Side-chain replacements in a minibinder against a copper amine oxidase-like protein

The target was a copper amine oxidase-like protein from Paenibacillus taihuensis, possibly a single domain of it.

Target sequence: MRCRFQEVAAAGPNDITYVNKDNRVMVPLTEGLMNKFGIEYVLSDDAVTVKSKGLEYTYRVGFDSVVCDEKLRFMDTVLEQHDGITYIPAQQVAEIIGATVSWDNEIKKLSVRLNG

Starting binder sequence: MRRSGLSHAELVRLAREIVAGLPEEVIEAFGREARGMTLLDMSGRPLSRREAARKYARHLILEVWLRRLTPAEFASFVPELKRRLQ

This is the structural model for those sequences.
């Protein structure tokens, strides 16, 4: 069964995807990009809240814990913030929307394939 | 507003520093307290016992202790915590 495929190209002036110090692909939490994934989000001084498909995920910038429906999980990197923009791991986006992600470092291209 | 007067980045850094300085037996106590919780990596696999203990300790120190302290409580809490953990 073929899932819907959506690609996110890296290296745009307004939507920058990069590989961080933990060798993980990071995508910006911006309205333009998150709308493509059907993700709602709220940023506060202390928390980042992400909603999709009736689930709510809570994160802290610079920290690796994730709380979803009162269950505690840990990412293998942290949320980052650069120049006022918060970045979330692409793999976390994949979990939130039920997708598979792949990264081609030569052309700086993130590919996202929805599983359902 | 943070109750301690510290920025979020400072609180995260402090939580990491506190855990990095904890004796092994205290880390093990956090691991025993975390038993029965579902502590997973982002691939959905259980964390190792020690890794789970350290991450759980950092989570609690940040979310329960450091973020809820006033500046006055913070000034007394960190020295007392280090004293109790020696």
């Amino acid at each position: 069964m073929r899932c819907r495929f959506q690609e996110v190209a890296a290296a745009g002036p307004n939507d920058i995807t990069y590989v961080n110090k933990d060798n993980r692909v990071m995508v910006p939490l911006t309205e333009g990009l998150m709308n493509k994934f059907g993700i709602e989000y709220v940023l506060s001084d202390d928390a980042v809240t992400v909603k999709s498909k009736g689930l709510e995920y809570t994160y802290r910038v610079g920290f690796d814990s994730v709380v979803c429906d009162e269950k505690l999980r840990f990412m293998d990197t942290v949320l980052e913030q650069h120049d006022g923009i918060t970045y979330i791991p692409a793999q976390q986006v994949a979990e939130i929307i039920g997708a598979t992600v792949s990264w081609d470092n030569e052309i700086k291209k993130l590919s996202v394939r929805l599983n359902g | 507003m943070r109750r301690s007067g510290l920025s979020h980045a400072e609180l995260v850094r402090l939580a990491r520093e506190i855990v990095a300085g904890l004796p092994e037996e205290v880390i093990e106590a956090f691991g025993r307290e975390a038993r029965g919780m579902t502590l997973l990596d982002m691939s959905g696999r259980p964390l190792s016992r020690r890794e789970a203990a350290r991450k759980y300790a950092r989570h609690l120190i940040l979310e329960v202790w450091l973020r809820r302290l006033t500046p006055a409580e913070f000034a007394s809490f960190v020295p007392e915590l280090k004293r109790r953990l020696q």

All structures and changes in binding came from prediction, and none from measurement.

The first step changed binder glutamate 24 to aspartate and valine 26 to arginine, both in helix 2 and neither in steady contact with the target. The variant came out behind in the prediction and was dropped. It could not be placed reliably on the target, so neither replacement could be singled out.

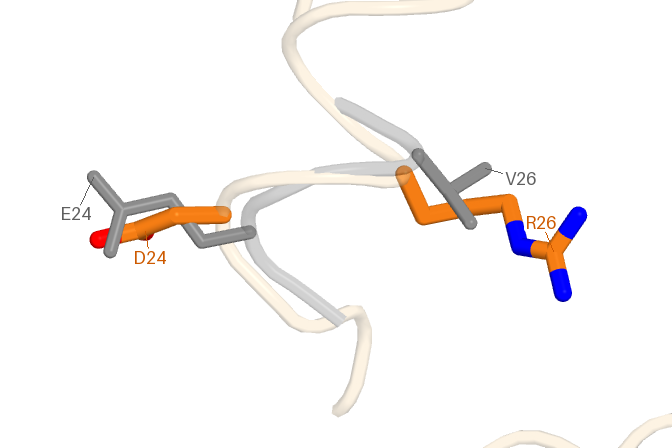
Glutamate 24 to aspartate and valine 26 to arginine, with old side chains gray and new ones orange; target residues, blue when drawn, are out of range. Only one of the repeated predictions is pictured each time, with dashes for its possible hydrogen bonds; the discussion ignores those that don't recur across predictions.

Next, binder arginine 3, a loop residue with no lasting target contact, became histidine. The predicted effect was negative, and the starting design remained the parent sequence. The binding arrangement was again uncertain, leaving the loss unexplained.

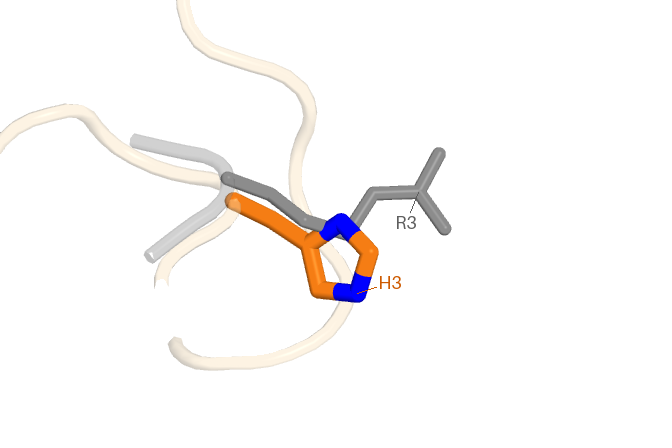
Arginine 3 to histidine, overlaid on the earlier pose, with no target residue nearby.

In binder helix 3, the next replacement was leucine 66 to arginine. The leucine had no regular partner on the target. This was predicted to boost binding and was carried forward. Arg66 formed a salt bridge with target Asp46 and lay against target Phe63 and Arg60, despite the latter's like charge. Binder Thr38, Met42 and Phe74 gained contacts, while binder His8 lost a hydrogen bond. A longer side chain probably helped by offering Asp46 a polar tip while its stem covered Phe63.

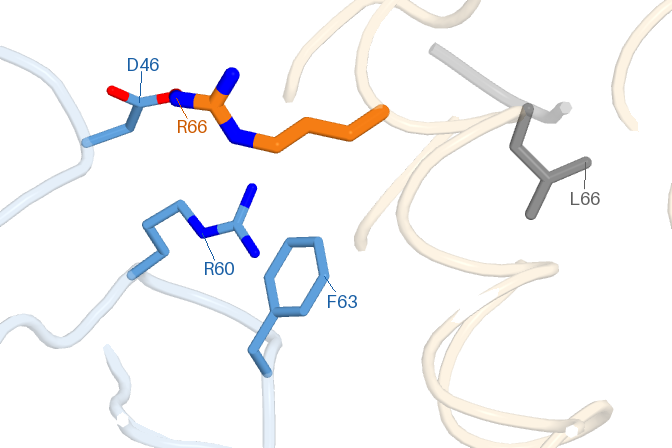
Leucine 66 to arginine by target Asp46, Arg60 and Phe63, with the old binder overlaid on the new pose.

Binder aspartate 41, a loop residue that only grazed target Arg73 and Phe74, was then changed to alanine. The replacement was predicted to be severely damaging and was rejected. No dependable complex emerged. Such light contacts hardly explained the loss, but aspartate often hydrogen-bonds to nearby backbone, so it may have shaped the loop.

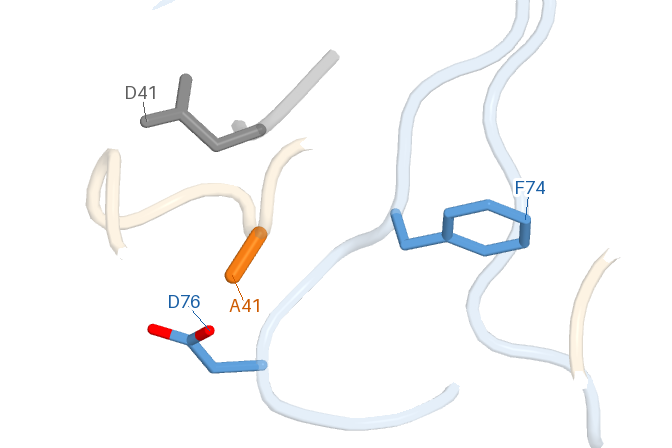
Aspartate 41 to alanine, with target Phe74 and Asp76.

The following step changed binder leucine 40 to tyrosine and serine 76 to alanine. Leu40, in that same loop, touched target Lys71 and Arg73 and made backbone hydrogen bonds with target Leu72 and Phe74; Ser76, in helix 4, had no steady contact. The pair came out ahead in the prediction and entered the parent sequence. Tyr40 kept only the bond to Phe74, and Ala76 stayed off the interface. Elsewhere, binder Tyr56 met target Leu72, and binder Lys55 hydrogen-bonded to the backbone of target Met75. The interface may have settled differently, though neither replacement could be credited alone.

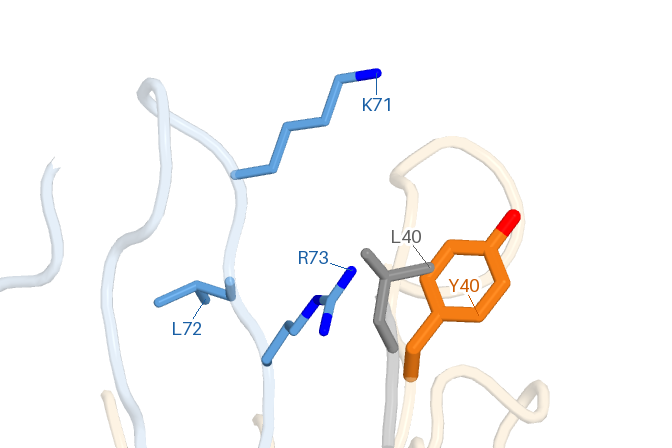
Leucine 40 to tyrosine, with target Lys71, Leu72 and Arg73.

Then came binder serine 4 to arginine and lysine 82 to arginine. Ser4 lay in a loop off the interface, while Lys82, in helix 4, formed a salt bridge with target Asp22. Together they were predicted to be advantageous, and both were kept. Arg4 found no partner, but Arg82 bridged target Asp22 and Asp64 and rested against target Val78. Binder Lys55 lost its bond to target Met75. Arginine's broad guanidinium group can engage neighboring carboxylates, a plausible source of the gain, although Arg82 was not tested alone.

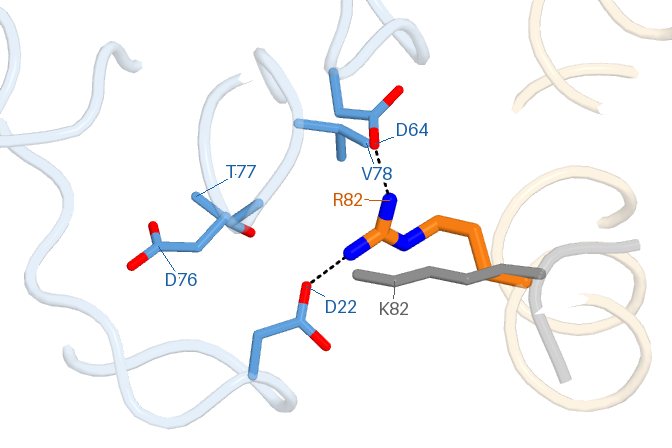
Lysine 82 to arginine, with target Asp22, Asp64, Asp76, Thr77 and Val78.

Binder leucine 22, a loop residue without stable target contact, was changed to isoleucine. The predicted effect was positive, and Ile22 joined the parent sequence. It made no stable contact either, so the interface offered no explanation; its branching may have suited the binder's own fold.

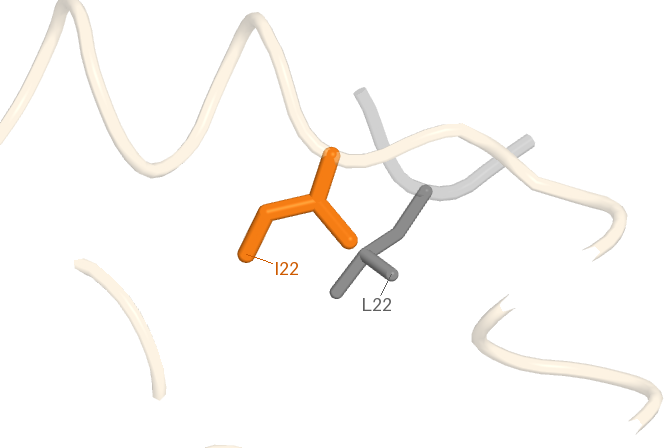
Leucine 22 to isoleucine, with the old binder overlaid on the new pose and no target residue nearby.

The next step took binder tyrosine 56, which leaned on target Leu72 from helix 3, to isoleucine. This was predicted to diminish binding sharply, so tyrosine stayed. Ile56 made no steady contact, and binder His59 lost its packing against target Ser65 and Leu72. The aromatic ring probably supplied reach and helped position the histidine one turn along the helix.

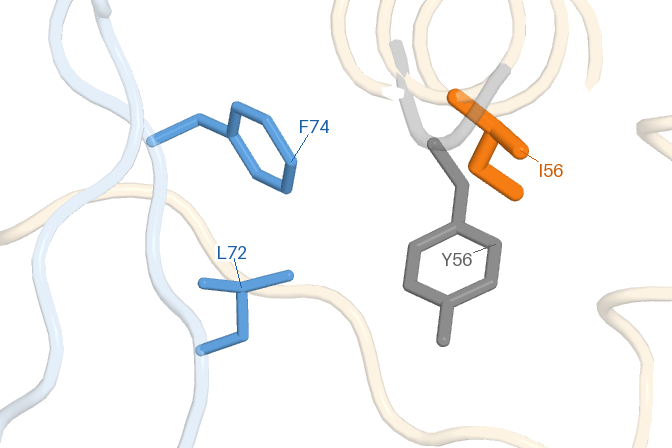
Tyrosine 56 to isoleucine, with target Leu72 and Phe74.

Also in helix 3, binder arginine 58, salt-bridged to target Asp64, became tyrosine. The variant came out far behind in the prediction and was discarded. Tyr58 hydrogen-bonded to Asp64 and touched target Phe74. Binder Tyr40 gained contacts, but binder Met42 lost its packing with target Tyr57, Val66 and Arg73. A neutral ring was apparently a poor substitute for a positive charge beside Asp64, and it may have unseated the methionine.

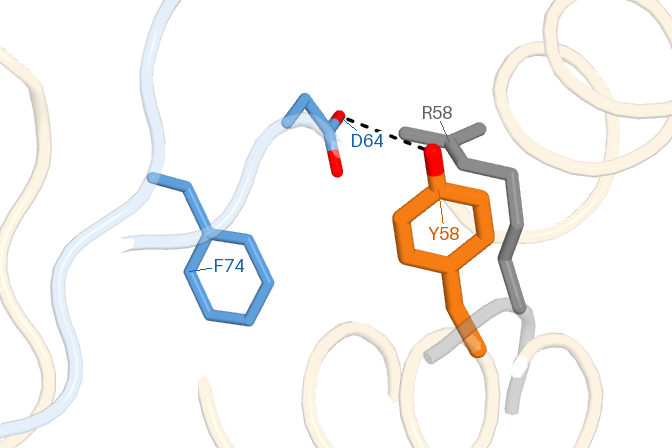
Arginine 58 to tyrosine, with target Asp64 and Phe74.

Binder leucine 47, a loop residue resting on target Phe74, was changed to asparagine. The predicted effect was strongly negative, and leucine was retained. Asn47 had no lasting contact, and binder Lys55 lost its salt bridge with target Asp64, although binder Met37 and Thr38 gained packing. A polar amide probably fitted badly into the nonpolar surroundings of the target's ring.

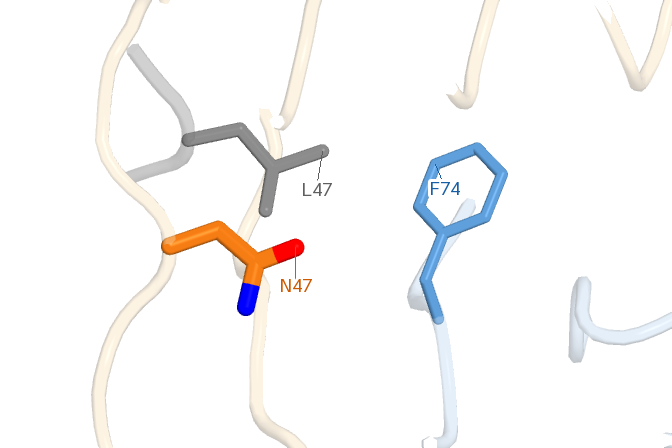
Leucine 47 to asparagine, with target Phe74.

The binder's own phenylalanine 74, which met target Phe63 from helix 4, was next changed to arginine. This was predicted to be highly damaging and was not kept. Arg74 formed a salt bridge with target Asp46, while binder Arg66 lost its own bridge to that residue. The arginines seemed to compete for one carboxylate, so the binder gave up aromatic packing for little in return.

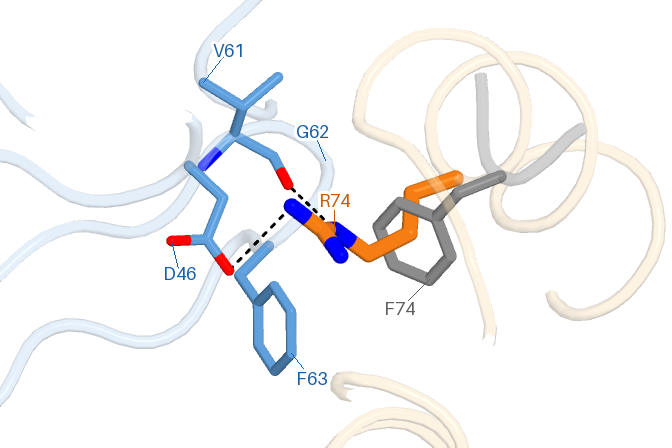
Binder phenylalanine 74 to arginine, with target Asp46, Val61, Gly62 and Phe63.

Another step changed binder leucine 47, still against target Phe74, to valine. The replacement was predicted to be tolerated, with no clear gain, and the parent sequence stood. Val47 lost the contact just as asparagine had. That contact therefore seemed dispensable, and nonpolar character probably mattered more.

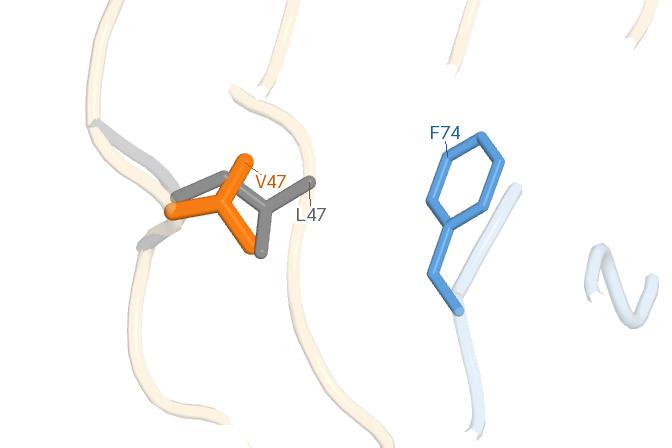
Leucine 47 to valine, with target Phe74.

Binder serine 43 to leucine was then combined with glutamate 63 to glutamine. Ser43, in a loop, brushed target Arg73; Glu63, in helix 3, formed a salt bridge with target Arg60 and touched target Phe63. The variant came out about level in the prediction and was not adopted. Leu43 only skimmed target Arg73 and Glu95, and binder Met42 lost its packing on target Phe74. Gln63 still touched Phe63 without the salt bridge, suggesting that the bridge contributed little, unless the replacements offset each other.

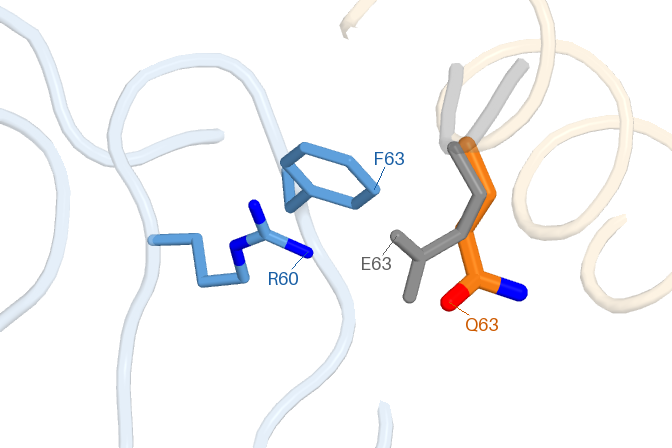
Glutamate 63 to glutamine, with target Arg60 and Phe63.

The next pair was binder tyrosine 56 to arginine and arginine 58 to methionine, at positions that had engaged target Leu72 and Asp64, respectively. It was predicted to diminish binding greatly and was set aside. Arg56 found no steady partner, and Met58 scarcely reached Asp64. Binder His59 lost target Leu72, and binder Met42 lost target Tyr57. Losing either the ring or the salt bridge could have been responsible, given the earlier single replacements.

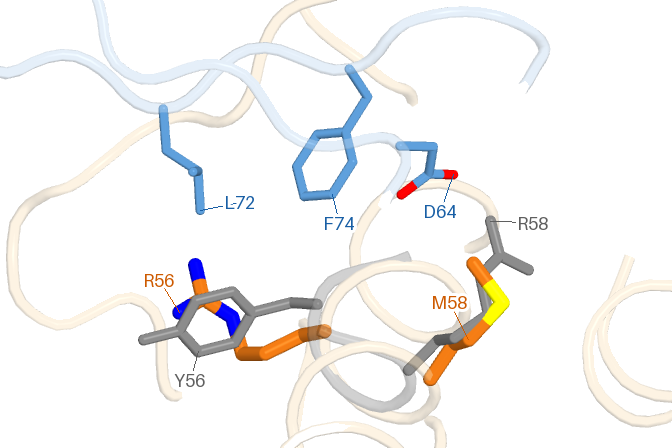
Tyrosine 56 to arginine and arginine 58 to methionine, with target Asp64, Leu72 and Phe74.

A further step changed binder methionine 42 to glutamate and arginine 66 to histidine. From its loop, Met42 nestled among target Tyr57, Val66, Arg73, Phe74, Met75 and Gln92, with a backbone hydrogen bond to Phe74; Arg66 engaged target Asp46 and Phe63. The prediction put this variant far behind, and it was dropped. Glu42 kept the backbone bond but packed only against target Met75 and Gln91, close to the like charge of target Asp76. His66 hydrogen-bonded to Asp46 and still touched Phe63, while binder Lys55, Tyr56 and His59 lost contacts. A carboxylate at a largely nonpolar pocket seemed the likelier problem, though it was not isolated.

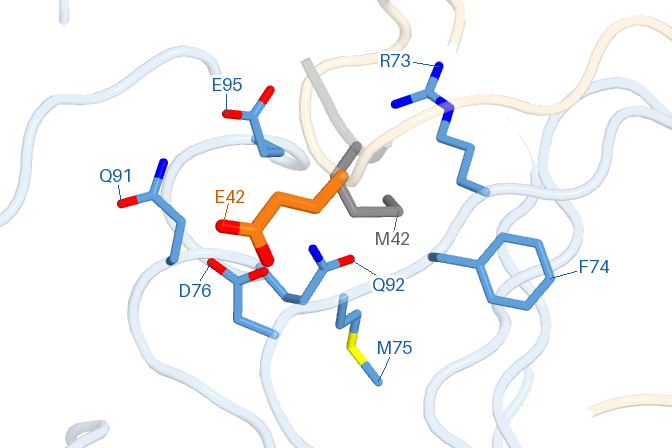
Methionine 42 to glutamate, with target residues including Phe74, Met75, Asp76 and Gln91.

Binder arginine 66, paired with target Asp46 and lying on target Phe63, was then changed to glutamine. The predicted effect was roughly neutral, and arginine stayed. Gln66 hydrogen-bonded to Asp46 and preserved the packing, which implied that reach and a hydrogen-bond donor could suffice without a full charge.

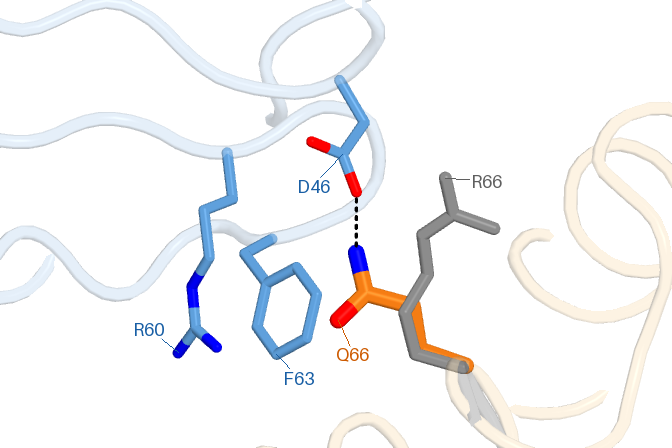
Arginine 66 to glutamine, with target Asp46, Arg60 and Phe63.

Next came binder lysine 55 to tryptophan and valine 78 to proline. Lys55, in helix 3, formed a salt bridge with target Asp64 and lay along target Phe74; Val78, in helix 4, touched target Gly62. The combination was predicted to be very damaging and was abandoned. No reliable placement was found. Tryptophan added bulk and removed a charge, while proline tends to disrupt helices, so either might have contributed.

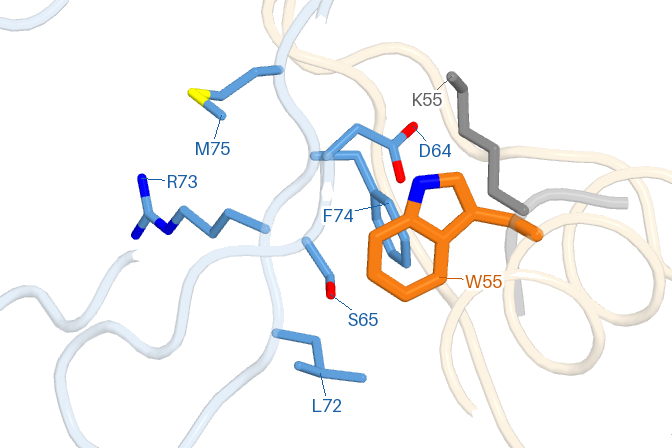
Lysine 55 to tryptophan, overlaid on the earlier pose, with target residues including Asp64, Leu72 and Phe74.

Binder phenylalanine 74, in contact with target Phe63, was changed to tyrosine. The two came out about even in the prediction, leaving the parent sequence unchanged. Tyr74 instead lay against target Val61 and Gly62 and hydrogen-bonded to the Val61 backbone. Either aromatic ring apparently suited this target loop, with the new contacts making up for the old.

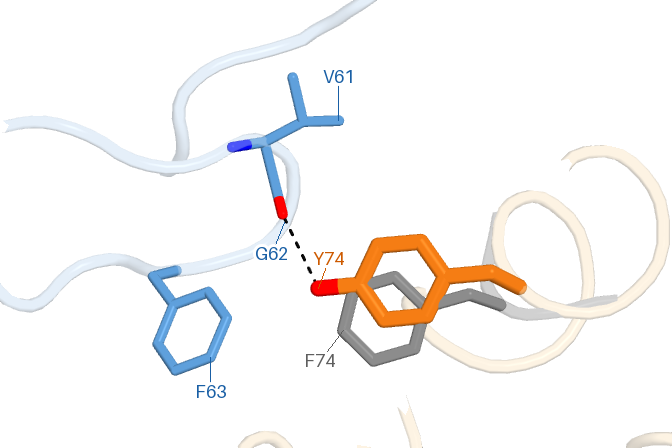
Binder phenylalanine 74 to tyrosine, with target Val61, Gly62 and Phe63.

Binder glutamate 63, which paired with target Arg60 and touched target Phe63, became lysine. The charge reversal was predicted to be tolerated but brought no clear gain, so glutamate remained. Lys63 lost the salt bridge and kept the packing, as glutamine had. The nonpolar stem shared by these side chains probably mattered more than the charge at the tip.

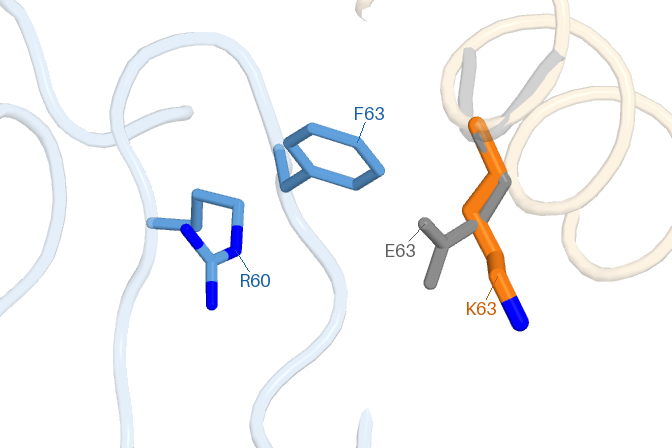
Glutamate 63 to lysine, with target Arg60 and Phe63.

The best design carried Arg4, Ile22, Tyr40, Arg66, Ala76 and Arg82. It came out far ahead of the start in the prediction, with a confidently modelled interface.

Final binder sequence: MRRRGLSHAELVRLAREIVAGIPEEVIEAFGREARGMTLYDMSGRPLSRREAARKYARHLILEVWRRRLTPAEFAAFVPELRRRLQ

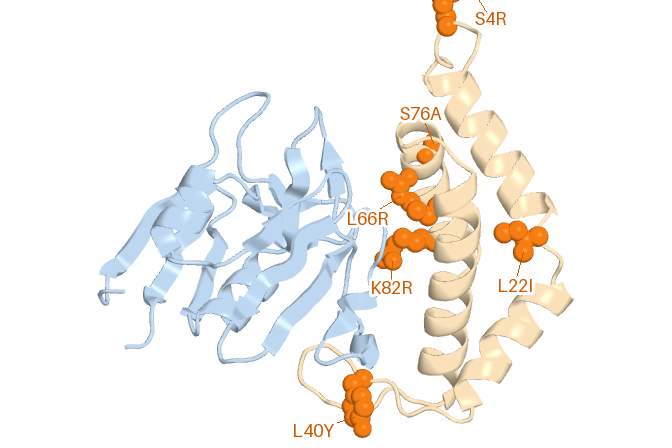
The final complex, with the target pale blue, the binder pale orange and side chains that differ from the start as orange spheres.

Overall, the predictions favored a binder that surrounded target Phe74. Binder residues 40 and 42 hydrogen-bonded to its backbone, while binder Leu39, Met42, Leu47, Lys55 and His59 packed against it. The favored binder had a flexible, nonpolar methionine at 42 for the pocket by target Tyr57, Val66 and Met75, aspartate at 41, a nonpolar residue at 47, and an aromatic ring at 56 against target Leu72. Positive side chains at binder positions 55, 58 and 82 suited target Asp64, with Arg82 also reaching target Asp22.

Around target Phe63, where binder Leu62 also packed, the predictions favored a long hydrogen-bond donor at binder position 66, facing target Asp46, and an aromatic ring at binder position 74, while charge at binder position 63 mattered little. They argued against a polar amide at 47, a competing arginine at 74, and removing the binder's Asp41, Tyr56 or Arg58. Less certainly, because each came with another replacement, they also disfavored an acid at 42, tryptophan at 55 and proline at 78.